Student: The target is a DNA-packaging protein from Eubacteriales.
Target: MIEQIKLSMRISHDKLDNDIDANINACLCDLSRVGVATAGKENDPLIVKSAEFYCKWQYNYDGSADRYERAYVALRDSLSLCGDYNAK
Starting antibody, VH and VL, each numbered sequentially: VH: EVQLVESGGGLVQPGGSLRLSCAASGFTLSDYDMHWVRQAPGQGLEWVAYISADGSTTSYADSVKGRFTISADTSKNTAYLQMNSLRAEDTAVYYCARLPSYGLDESYYNYETYWGQGTLVTVSS VL: DIQMTQSPSSLSASVGDRVTITCRASQSISNFLAWYQQKPGKAPKLLIYSASSLQSGVPSRFSGSRSGTDFTLTISSLQPEDFATYYCQQKGIFQKSATFGQGTKVEIK

The predicted pose of the binder on its target:
């Protein structure tokens, strides 16, 4: 997951890996908070995309933090309503 | 020992020009991003300009865009700030600095800070 | 450009007081915020980088924290040598500009 997110943000070094991991974990916690099942889904395309939007929001990728926040919230809330992603 | 030494400040009339120099020693200038920061008398710090380590990217505060140009000469290990069309509000002490930054590759990732002593620019009739 | 709103602009406190200074970013900057101390006639000195990491040689009474886009510098027990002006500064990995807060002058009563 982290390498996909670093590639999407064009980060080519490991000095931020601990910080990026912390943001990924915060994203997964926020998904779980709204009832999205994340266990065993670390390679799921929509879970990865959620983490990508979350990180692009947090790091203000291309100055577009507000856009990525909205994209993240929309995807998160959509997943919370999807039966394939519901925590039971 | 890392040092940054600014020079080229002085008294200049409105509309005039000055070139500030920032001589670096104890490190290779092209390995680090460099900044200019100014402080008007009795005022706060204002970021002015940035040049990336490889010289490929520059940026400027809106207050100086189109009037100021940052550059570097790696053969002299020196950064420059060319200031044109100077105004009274440009009166300040000008610092060159390495500031904390988190770049896209390792050459931009740097939390060490170094500041020069500053050079005074006075723009007055 | 990202604006940094720093408050208060000045404060007076006694030796031993807990002092809190805040900066708010107009957009997300993650943890990419630094705190500086500046004494009259001197260049600024780095206290905190990455929002909460204490620079080497800086006393442990200084600390930094973040909540979203709100950042706080705390001096847990103010000392006479802490009389200075304090600035926050941001420069994220995707930001082409840096910005400073307007500063907070701390005066010892």
């Amino acid at each position: 997951m982290i390498e996909q997110i670093k590639l999407s943000m064009r980060i080519s070094h490991d000095k931020l890996d601990n910080d990026i991991d912390a943001n990924i974990n915060a994203c997964l916690c926020d998904l779980s908070r709204v009832g999205v099942a994340t266990a065993g889904k670390e390679n799921d395309p929509l879970i990865v995309k959620s983490a990508e939007f979350y990180c692009k929001w947090q790091y203000n990728y291309d100055g577009s933090a507000d856009r990525y926040e909205r994209a993240y919230v929309a995807l998160r809330d959509s997943l919370s309503l999807c039966g394939d992603y519901n925590a039971k | 020992e890392v040092q940054l030494v600014e020079s080229g400040g002085g008294l200049v009339q409105p509309g005039g020009s000055l070139r500030l120099s920032c001589a670096a020693s104890g490190f290779t200038l092209s390995d680090y991003d460099m900044h200019w920061v100014r402080q008007a008398p009795g005022q706060g710090l204002e970021w002015v300009a940035y040049i990336s380590a490889d010289g490929s990217t520059t940026s400027y505060a809106d207050s100086v865009k189109g009037r100021f140009t940052i550059s570097a000469d790696t053969s002299k290990n020196t950064a420059y700030l060319q200031m044109n069309s100077l105004r009274a509000e440009d009166t300040a002490v000008y610092y060159c600095a390495r500031l904390p930054s988190y770049g896209l590759d390792e050459s931009y990732y740097n939390y060490e800070t170094y500041w020069g002593q500053g050079t005074l620019v006075t723009v007055s009739s | 450009d990202i604006q940094m709103t720093q408050s208060p602009s000045s404060l007076s406190a006694s030796v031993g007081d807990r002092v809190t200074i805040t900066c708010r970013a107009s957009q997300s900057i993650s943890n990419f915020l630094a705190w500086y101390q500046q004494k009259p006639g001197k260049a600024p000195k780095l206290l905190i980088y990455s929002a909460s990491s204490l620079q080497s040689g800086v006393p442990s009474r200084f600390s930094g924290s973040r909540s979203g886009t709100d950042f706080t510098l705390t001096i847990s027990s103010l000392q006479p040598e802490d009389f200075a002006t304090y600035y926050c500064q941001q420069k994220g990995i995707f930001q082409k500009s840096a910005t400073f807060g307007q500063g907070t002058k701390v005066e010892i009563k």
Every effect discussed here is a prediction, taken from how a structure prediction model rates the interface; the structures are computed too, and nothing is measured. Say whether VL Ser28 to Pro, in CDR-L1, raises predicted binding.

Tutor: It does, by a plain margin in the predictions, so Pro28 is carried forward. Ser28 hydrogen-bonds through its side chain to the backbone of target Trp57 and Gln58, packs against both, and uses its own backbone to reach target Asn60. Pro28 shows only packing, on target Gln58 and Ala65, and VL Arg66 loses its hydrogen bond to Gln58. The contact list shrinks, so it doesn't explain the gain; proline's stiffness may help hold the loop in shape.

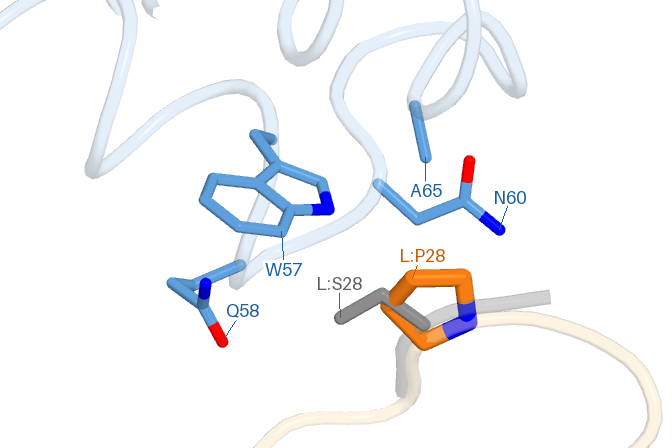
VL Ser28 to Pro near target Trp57, Gln58, Asn60 and Ala65, with the old side chain gray, the new one orange and the target residues blue. Only one of the repeated predictions is pictured each time, with dashes for its possible hydrogen bonds; the text goes by what most predictions agree on, which may be fewer bonds.

Student: Verdict on VH Tyr109 to Arg, in CDR-H3?

Tutor: Detrimental, and the predicted drop is large; Tyr109 stays. In the running best, its ring packs on target His13, Lys15 and Leu16. With Arg109 the model can't settle on a reliable placement, so there are no new contacts to interpret. A likely reason is that arginine swaps an aromatic ring for a positive charge close to Lys15, which is also positive.

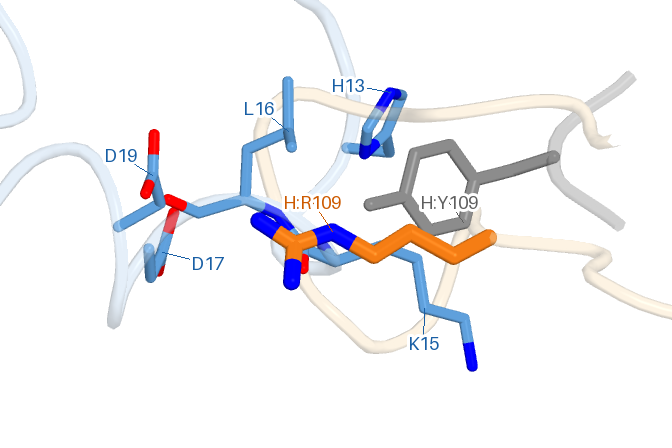
VH Tyr109 to Arg, laid onto the earlier design's pose, near target His13, Lys15, Leu16, Asp17 and Asp19.

Student: Where does the VL Phe94 to Leu mutant, changed in CDR-L3, land relative to the running best in predicted binding?

Tutor: Far below it, so Phe94 is kept. Phe94 packs on target Met9, Tyr59 and Tyr61, a patch with two aromatic rings. The Leu94 mutant has no trustworthy predicted pose, so its contacts are unknown. Leucine is still greasy but is smaller and has no ring, which suggests that this patch favors an aromatic side chain.

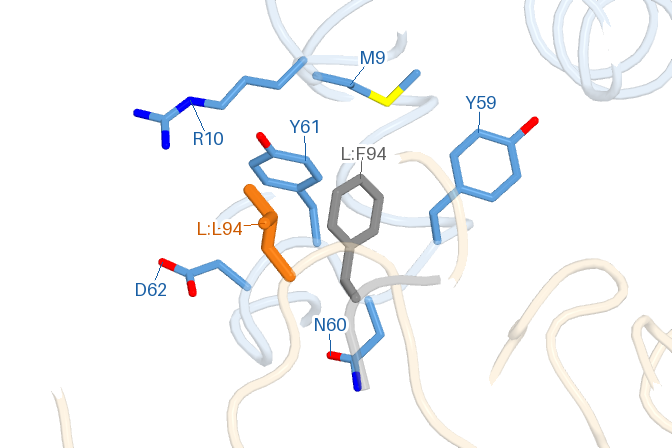
VL Phe94 to Leu near target Met9, Arg10, Tyr59, Asn60, Tyr61 and Asp62.

Student: May I ask you to tell me whether the VL Pro28 to Leu mutant is predicted to bind the target less or more avidly than the running best?

Tutor: Less avidly, by a plain predicted margin, so Pro28 remains. Pro28 packs on target Gln58 and Ala65; the model gives no dependable pose for Leu28. Both residues are nonpolar, so greasiness alone doesn't seem to be what counts here. Proline's rigidity may matter more, though the contacts can't confirm that.

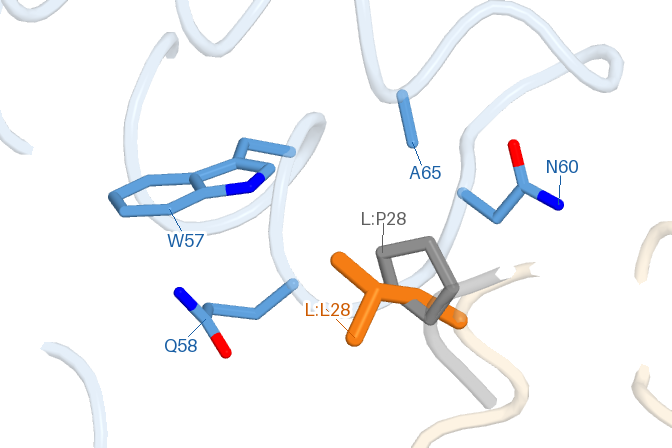
VL Pro28 to Leu near target Trp57, Gln58, Asn60 and Ala65.

Student: True or false: the VL Gln95 to Tyr mutant, changed in CDR-L3, is predicted to bind the target less tightly than the running best does.

Tutor: True, it is predicted to bind much less tightly, and Gln95 stays. The side chain of Gln95 hydrogen-bonds to the backbone of target Asn60. No pose for Tyr95 is reliable enough to show what replaces that bond. Tyrosine is polar too, but much bulkier, so it may simply not fit where glutamine does.

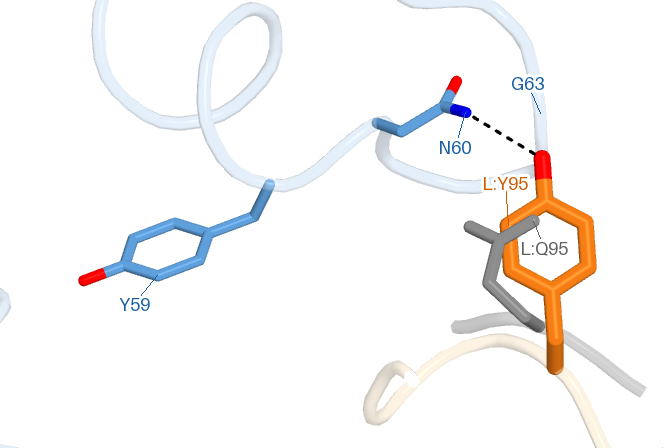
VL Gln95 to Tyr near target Tyr59, Asn60 and Gly63.

Student: Tighter or looser predicted binding after VL Phe94 to Tyr?

Tutor: Tighter, by a plain predicted margin, so Tyr94 joins Pro28 in the running best. Phe94 packs on target Met9, Tyr59 and Tyr61. Tyr94 keeps all three contacts and adds a side-chain hydrogen bond to the backbone of Met9. The likely benefit is that the ring is preserved while its new hydroxyl finds a polar partner.

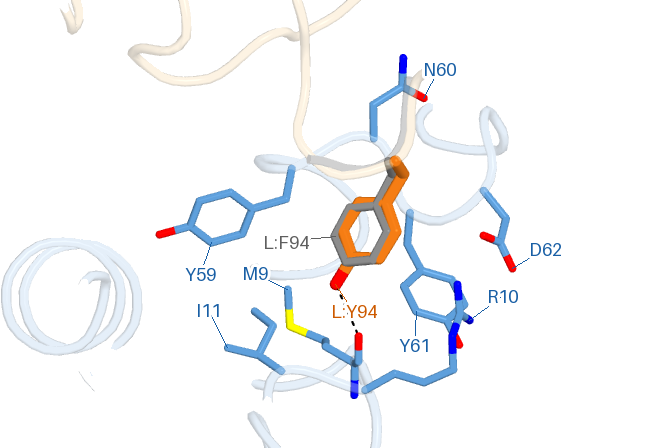
VL Phe94 to Tyr near target Met9, Arg10, Ile11, Tyr59, Asn60, Tyr61 and Asp62.

Student: Say whether VH Tyr109 to Phe raises predicted binding.

Tutor: It doesn't; predicted binding is flat, and Tyr109 is retained. Tyr109 packs on target His13 and Lys15, and Phe109 packs on both and on Leu16 as well. Tyrosine's hydroxyl makes no hydrogen bond to the target in this model, so removing it plausibly costs little. The ring is what the two residues share.

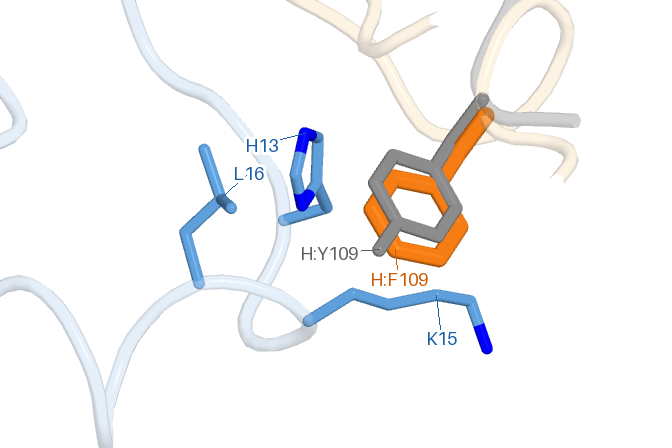
VH Tyr109 to Phe near target His13, Lys15 and Leu16.

Student: Verdict on VL Ser30 to Asn, in CDR-L1?

Tutor: Beneficial, with a plain predicted gain, so Asn30 is carried forward alongside Pro28 and Tyr94. Ser30 hydrogen-bonds to target Asp19 and packs on Tyr59. Asn30 keeps both contacts, adds a hydrogen bond to target Asn23 and pairs backbone to backbone with Gln58. Meanwhile, VH Tyr109 loses its packing on His13. Asparagine's longer polar side chain probably lets it engage more of this polar spot.

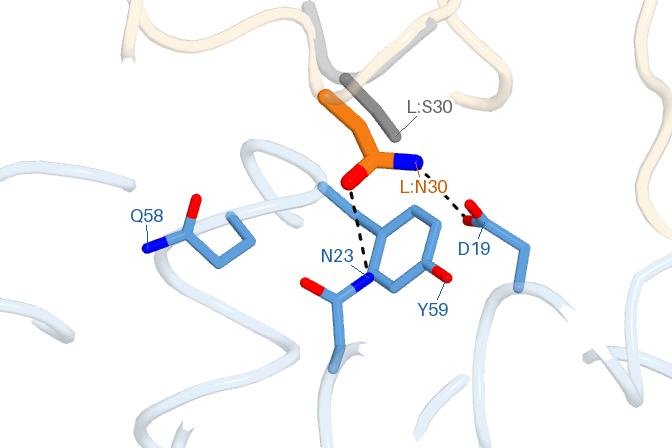
VL Ser30 to Asn near target Asp19, Asn23, Gln58 and Tyr59.

Student: Where does the VH Glu106 to Asp mutant, changed in CDR-H3, land relative to the running best in predicted binding?

Tutor: On par, so Glu106 stays. Glu106 packs on target Lys15 and forms a salt bridge with it. Asp106 has the same negative charge on a shorter side chain, and it only grazes His13 and Lys15. VH Tyr109 also loses its packing on Leu16. Losses like these might be expected to lower predicted binding, so the contacts don't explain the flat result; perhaps this salt bridge contributes little.

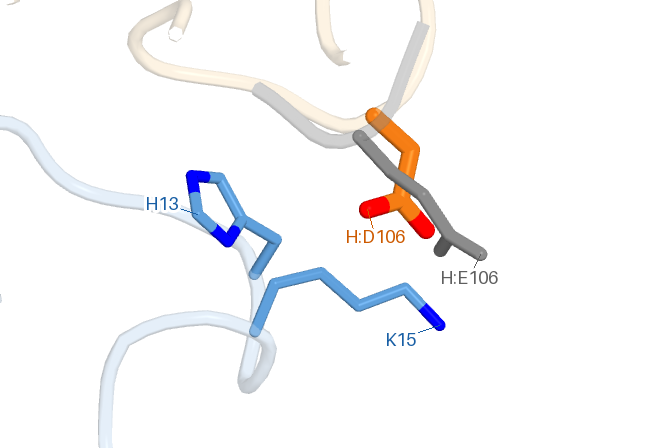
VH Glu106 to Asp near target His13 and Lys15.

Student: May I ask you to tell me whether VL Pro28 to Leu, now tried with Tyr94 and Asn30 in place, gives a mutant predicted to bind the target less or more avidly than the running best?

Tutor: Less avidly, and this time the predicted drop is large; Pro28 stays. Pro28 packs on target Trp57, Gln58 and Ala65, and its backbone hydrogen-bonds to Asn60. Leu28 keeps that backbone bond but packs only on Trp57. Nearby, VL Asn30 loses its bonds to Asn23 and Gln58, and VL Arg66 loses its bond to Gln58, while VH Tyr109 gains packing on His13. Leucine's greater flexibility may disturb the loop around it.

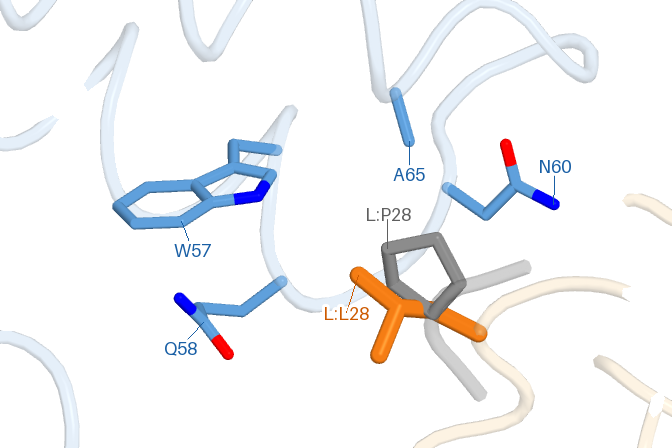
VL Pro28 to Leu in the updated running best, near target Trp57, Gln58, Asn60 and Ala65.

Student: True or false: with the same updated running best, the VH Tyr109 to Phe mutant is predicted to bind the target less tightly than the running best does.

Tutor: False; predicted binding is roughly equal, and Tyr109 is retained. Tyr109 now packs on target Lys15 and Leu16, and Phe109 packs on those two and His13. Again the aromatic ring stays and the hydroxyl has no hydrogen bond to lose, which fits a flat result.

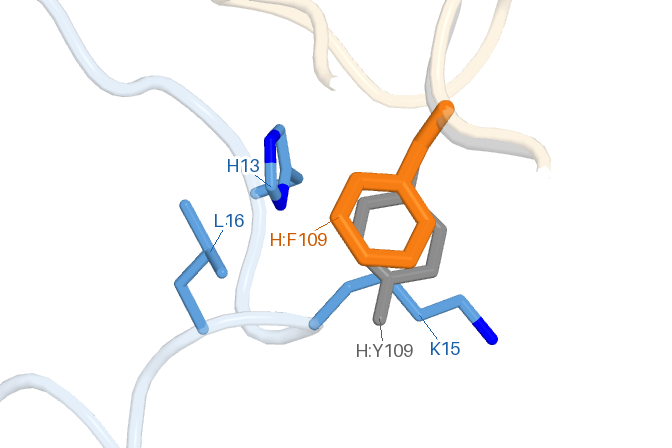
VH Tyr109 to Phe in the updated running best, near target His13, Lys15 and Leu16.

Student: Tighter or looser predicted binding after VL Phe32 to Val, in CDR-L1?

Tutor: Looser, by a large predicted margin, so Phe32 stays. Phe32 packs on target Leu16 and Tyr59, whereas Val32 holds no lasting contact with the target. Some neighbors gain: VH Tyr109 packs on His13, VL Asn30 bonds to Tyr59, and VL Ile93 packs on Tyr59. Against that, Ile93 leaves Ile11 and VL Arg66 loses its bond to Gln58. Valine is probably too small to fill the space of the phenylalanine ring.

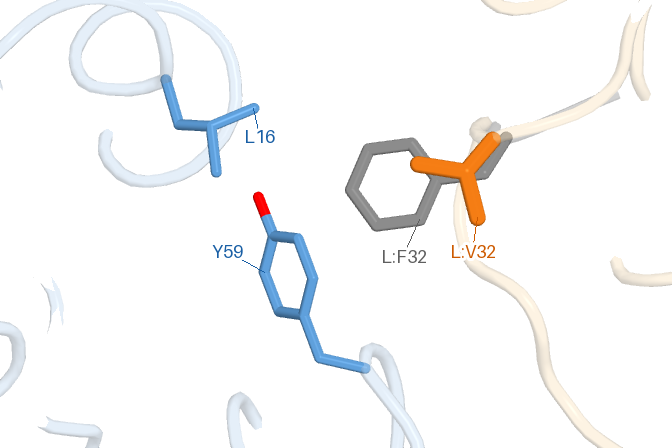
VL Phe32 to Val near target Leu16 and Tyr59.

Student: Say whether VH Tyr102 to Phe, in CDR-H3, raises predicted binding.

Tutor: It doesn't; predicted binding is flat, and Tyr102 stays. Tyr102 has no stable contact with the target, while Phe102 packs on target Leu16. A new greasy contact might be expected to help, but the prediction shows no benefit, and the contacts don't say why.

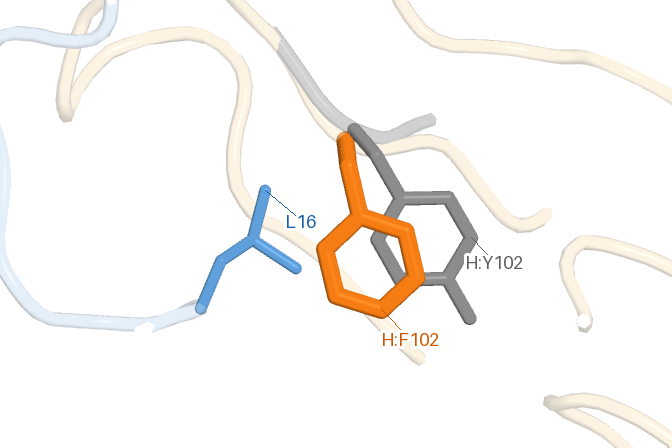
VH Tyr102 to Phe near target Leu16.

Student: Verdict on VH Asp105 to Glu, in CDR-H3?

Tutor: Neutral in the predictions, so Asp105 is kept. Both Asp105 and Glu105 only brush against target Ser12 and His13, and the one listed change is that VH Tyr109 gains packing on His13. The charge is the same and neither side chain is much engaged, so a flat result is unsurprising.

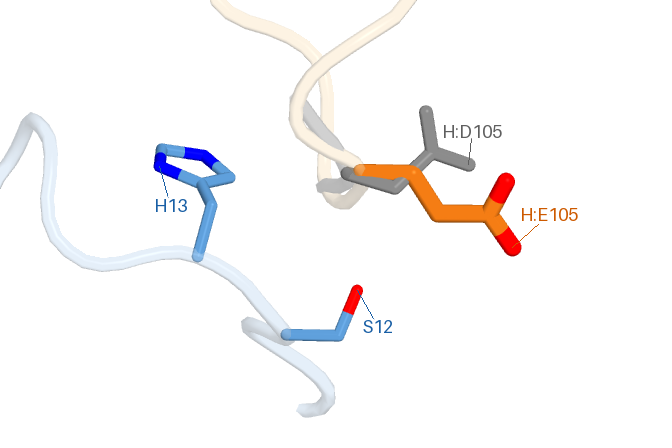
VH Asp105 to Glu near target Ser12 and His13.

Student: Where does the VL Asn31 to Tyr mutant, changed in CDR-L1, land relative to the running best in predicted binding?

Tutor: Below it, by a plain predicted margin, so Asn31 stays. Asn31 hydrogen-bonds to target Asp19. Tyr31 packs on Leu16 and Asp19 instead, without that bond. VH Tyr109 gains His13 and VL Asn30 gains a bond to Tyr59, but Asn30 loses Asn23 and VL Arg66 loses Gln58. A small polar side chain seems to suit acidic Asp19 better than a bulky ring.

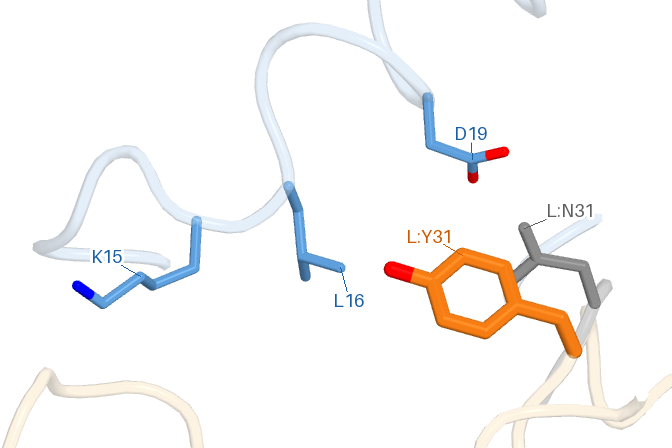
VL Asn31 to Tyr near target Lys15, Leu16 and Asp19.

Student: May I ask you to tell me whether the VL Ile93 to Asn mutant, changed in CDR-L3, is predicted to bind the target less or more avidly than the running best?

Tutor: Less avidly, by a plain predicted margin, so Ile93 stays. Ile93 packs on target Ile11, and Asn93 keeps no firm contact. VH Leu104 also shifts: it loses packing on Arg10 and its backbone hydrogen bonds to Ser12, but gains packing on Leu16 and Tyr59. VH Asp105 picks up a salt bridge with Arg10. A polar asparagine is probably a poor match for greasy Ile11.

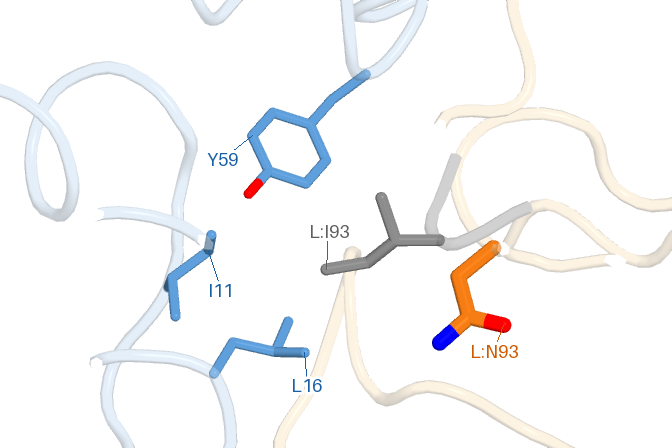
VL Ile93 to Asn near target Ile11, Leu16 and Tyr59.

Student: Which design is the overall best, then?

Tutor: The one carrying three VL mutations, Ser28 to Pro, Phe94 to Tyr and Ser30 to Asn, with VH unchanged. It is predicted to bind far better than the starting design, though the model is only moderately confident in its interface.
Final design, VH and VL: VH: EVQLVESGGGLVQPGGSLRLSCAASGFTLSDYDMHWVRQAPGQGLEWVAYISADGSTTSYADSVKGRFTISADTSKNTAYLQMNSLRAEDTAVYYCARLPSYGLDESYYNYETYWGQGTLVTVSS VL: DIQMTQSPSSLSASVGDRVTITCRASQPINNFLAWYQQKPGKAPKLLIYSASSLQSGVPSRFSGSRSGTDFTLTISSLQPEDFATYYCQQKGIYQKSATFGQGTKVEIK

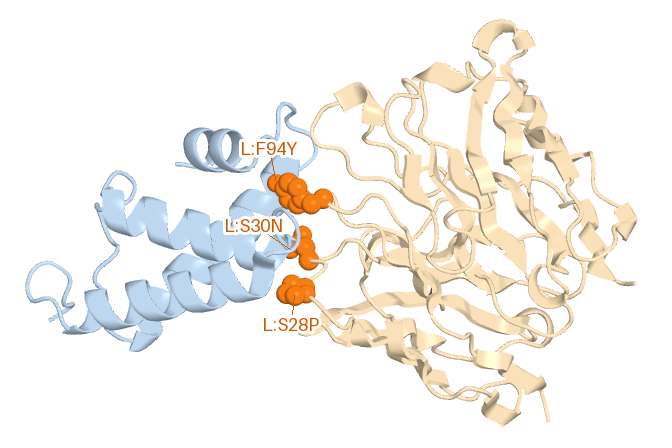
The whole final complex, with the target pale blue, the binder pale orange and the side chains that differ from the start shown as orange spheres.

Student: What does this target want from a binder?

Tutor: The predictions favor a light chain that does most of the work. At VL 94, keep an aromatic ring facing target Met9, Tyr59 and Tyr61, preferably tyrosine; avoid leucine. At VL 32, keep phenylalanine against Leu16 and Tyr59, since valine looks too small. At VL 93, a greasy side chain suits Ile11 and asparagine doesn't.

The polar positions want compact partners. Asparagine is favored at VL 30 and VL 31, near Asp19, and glutamine at VL 95, beside the backbone of Asn60. Tyrosine is predicted to hurt at both 31 and 95. At VL 28, proline is predicted to beat both serine and leucine, probably through rigidity, though the contacts don't prove it.

On the heavy chain, VH 109 wants an aromatic ring near Lys15; tyrosine and phenylalanine look equivalent, and arginine should be avoided. VH 102, 105 and 106 tolerate the close substitutions tried, which says nothing about bolder ones.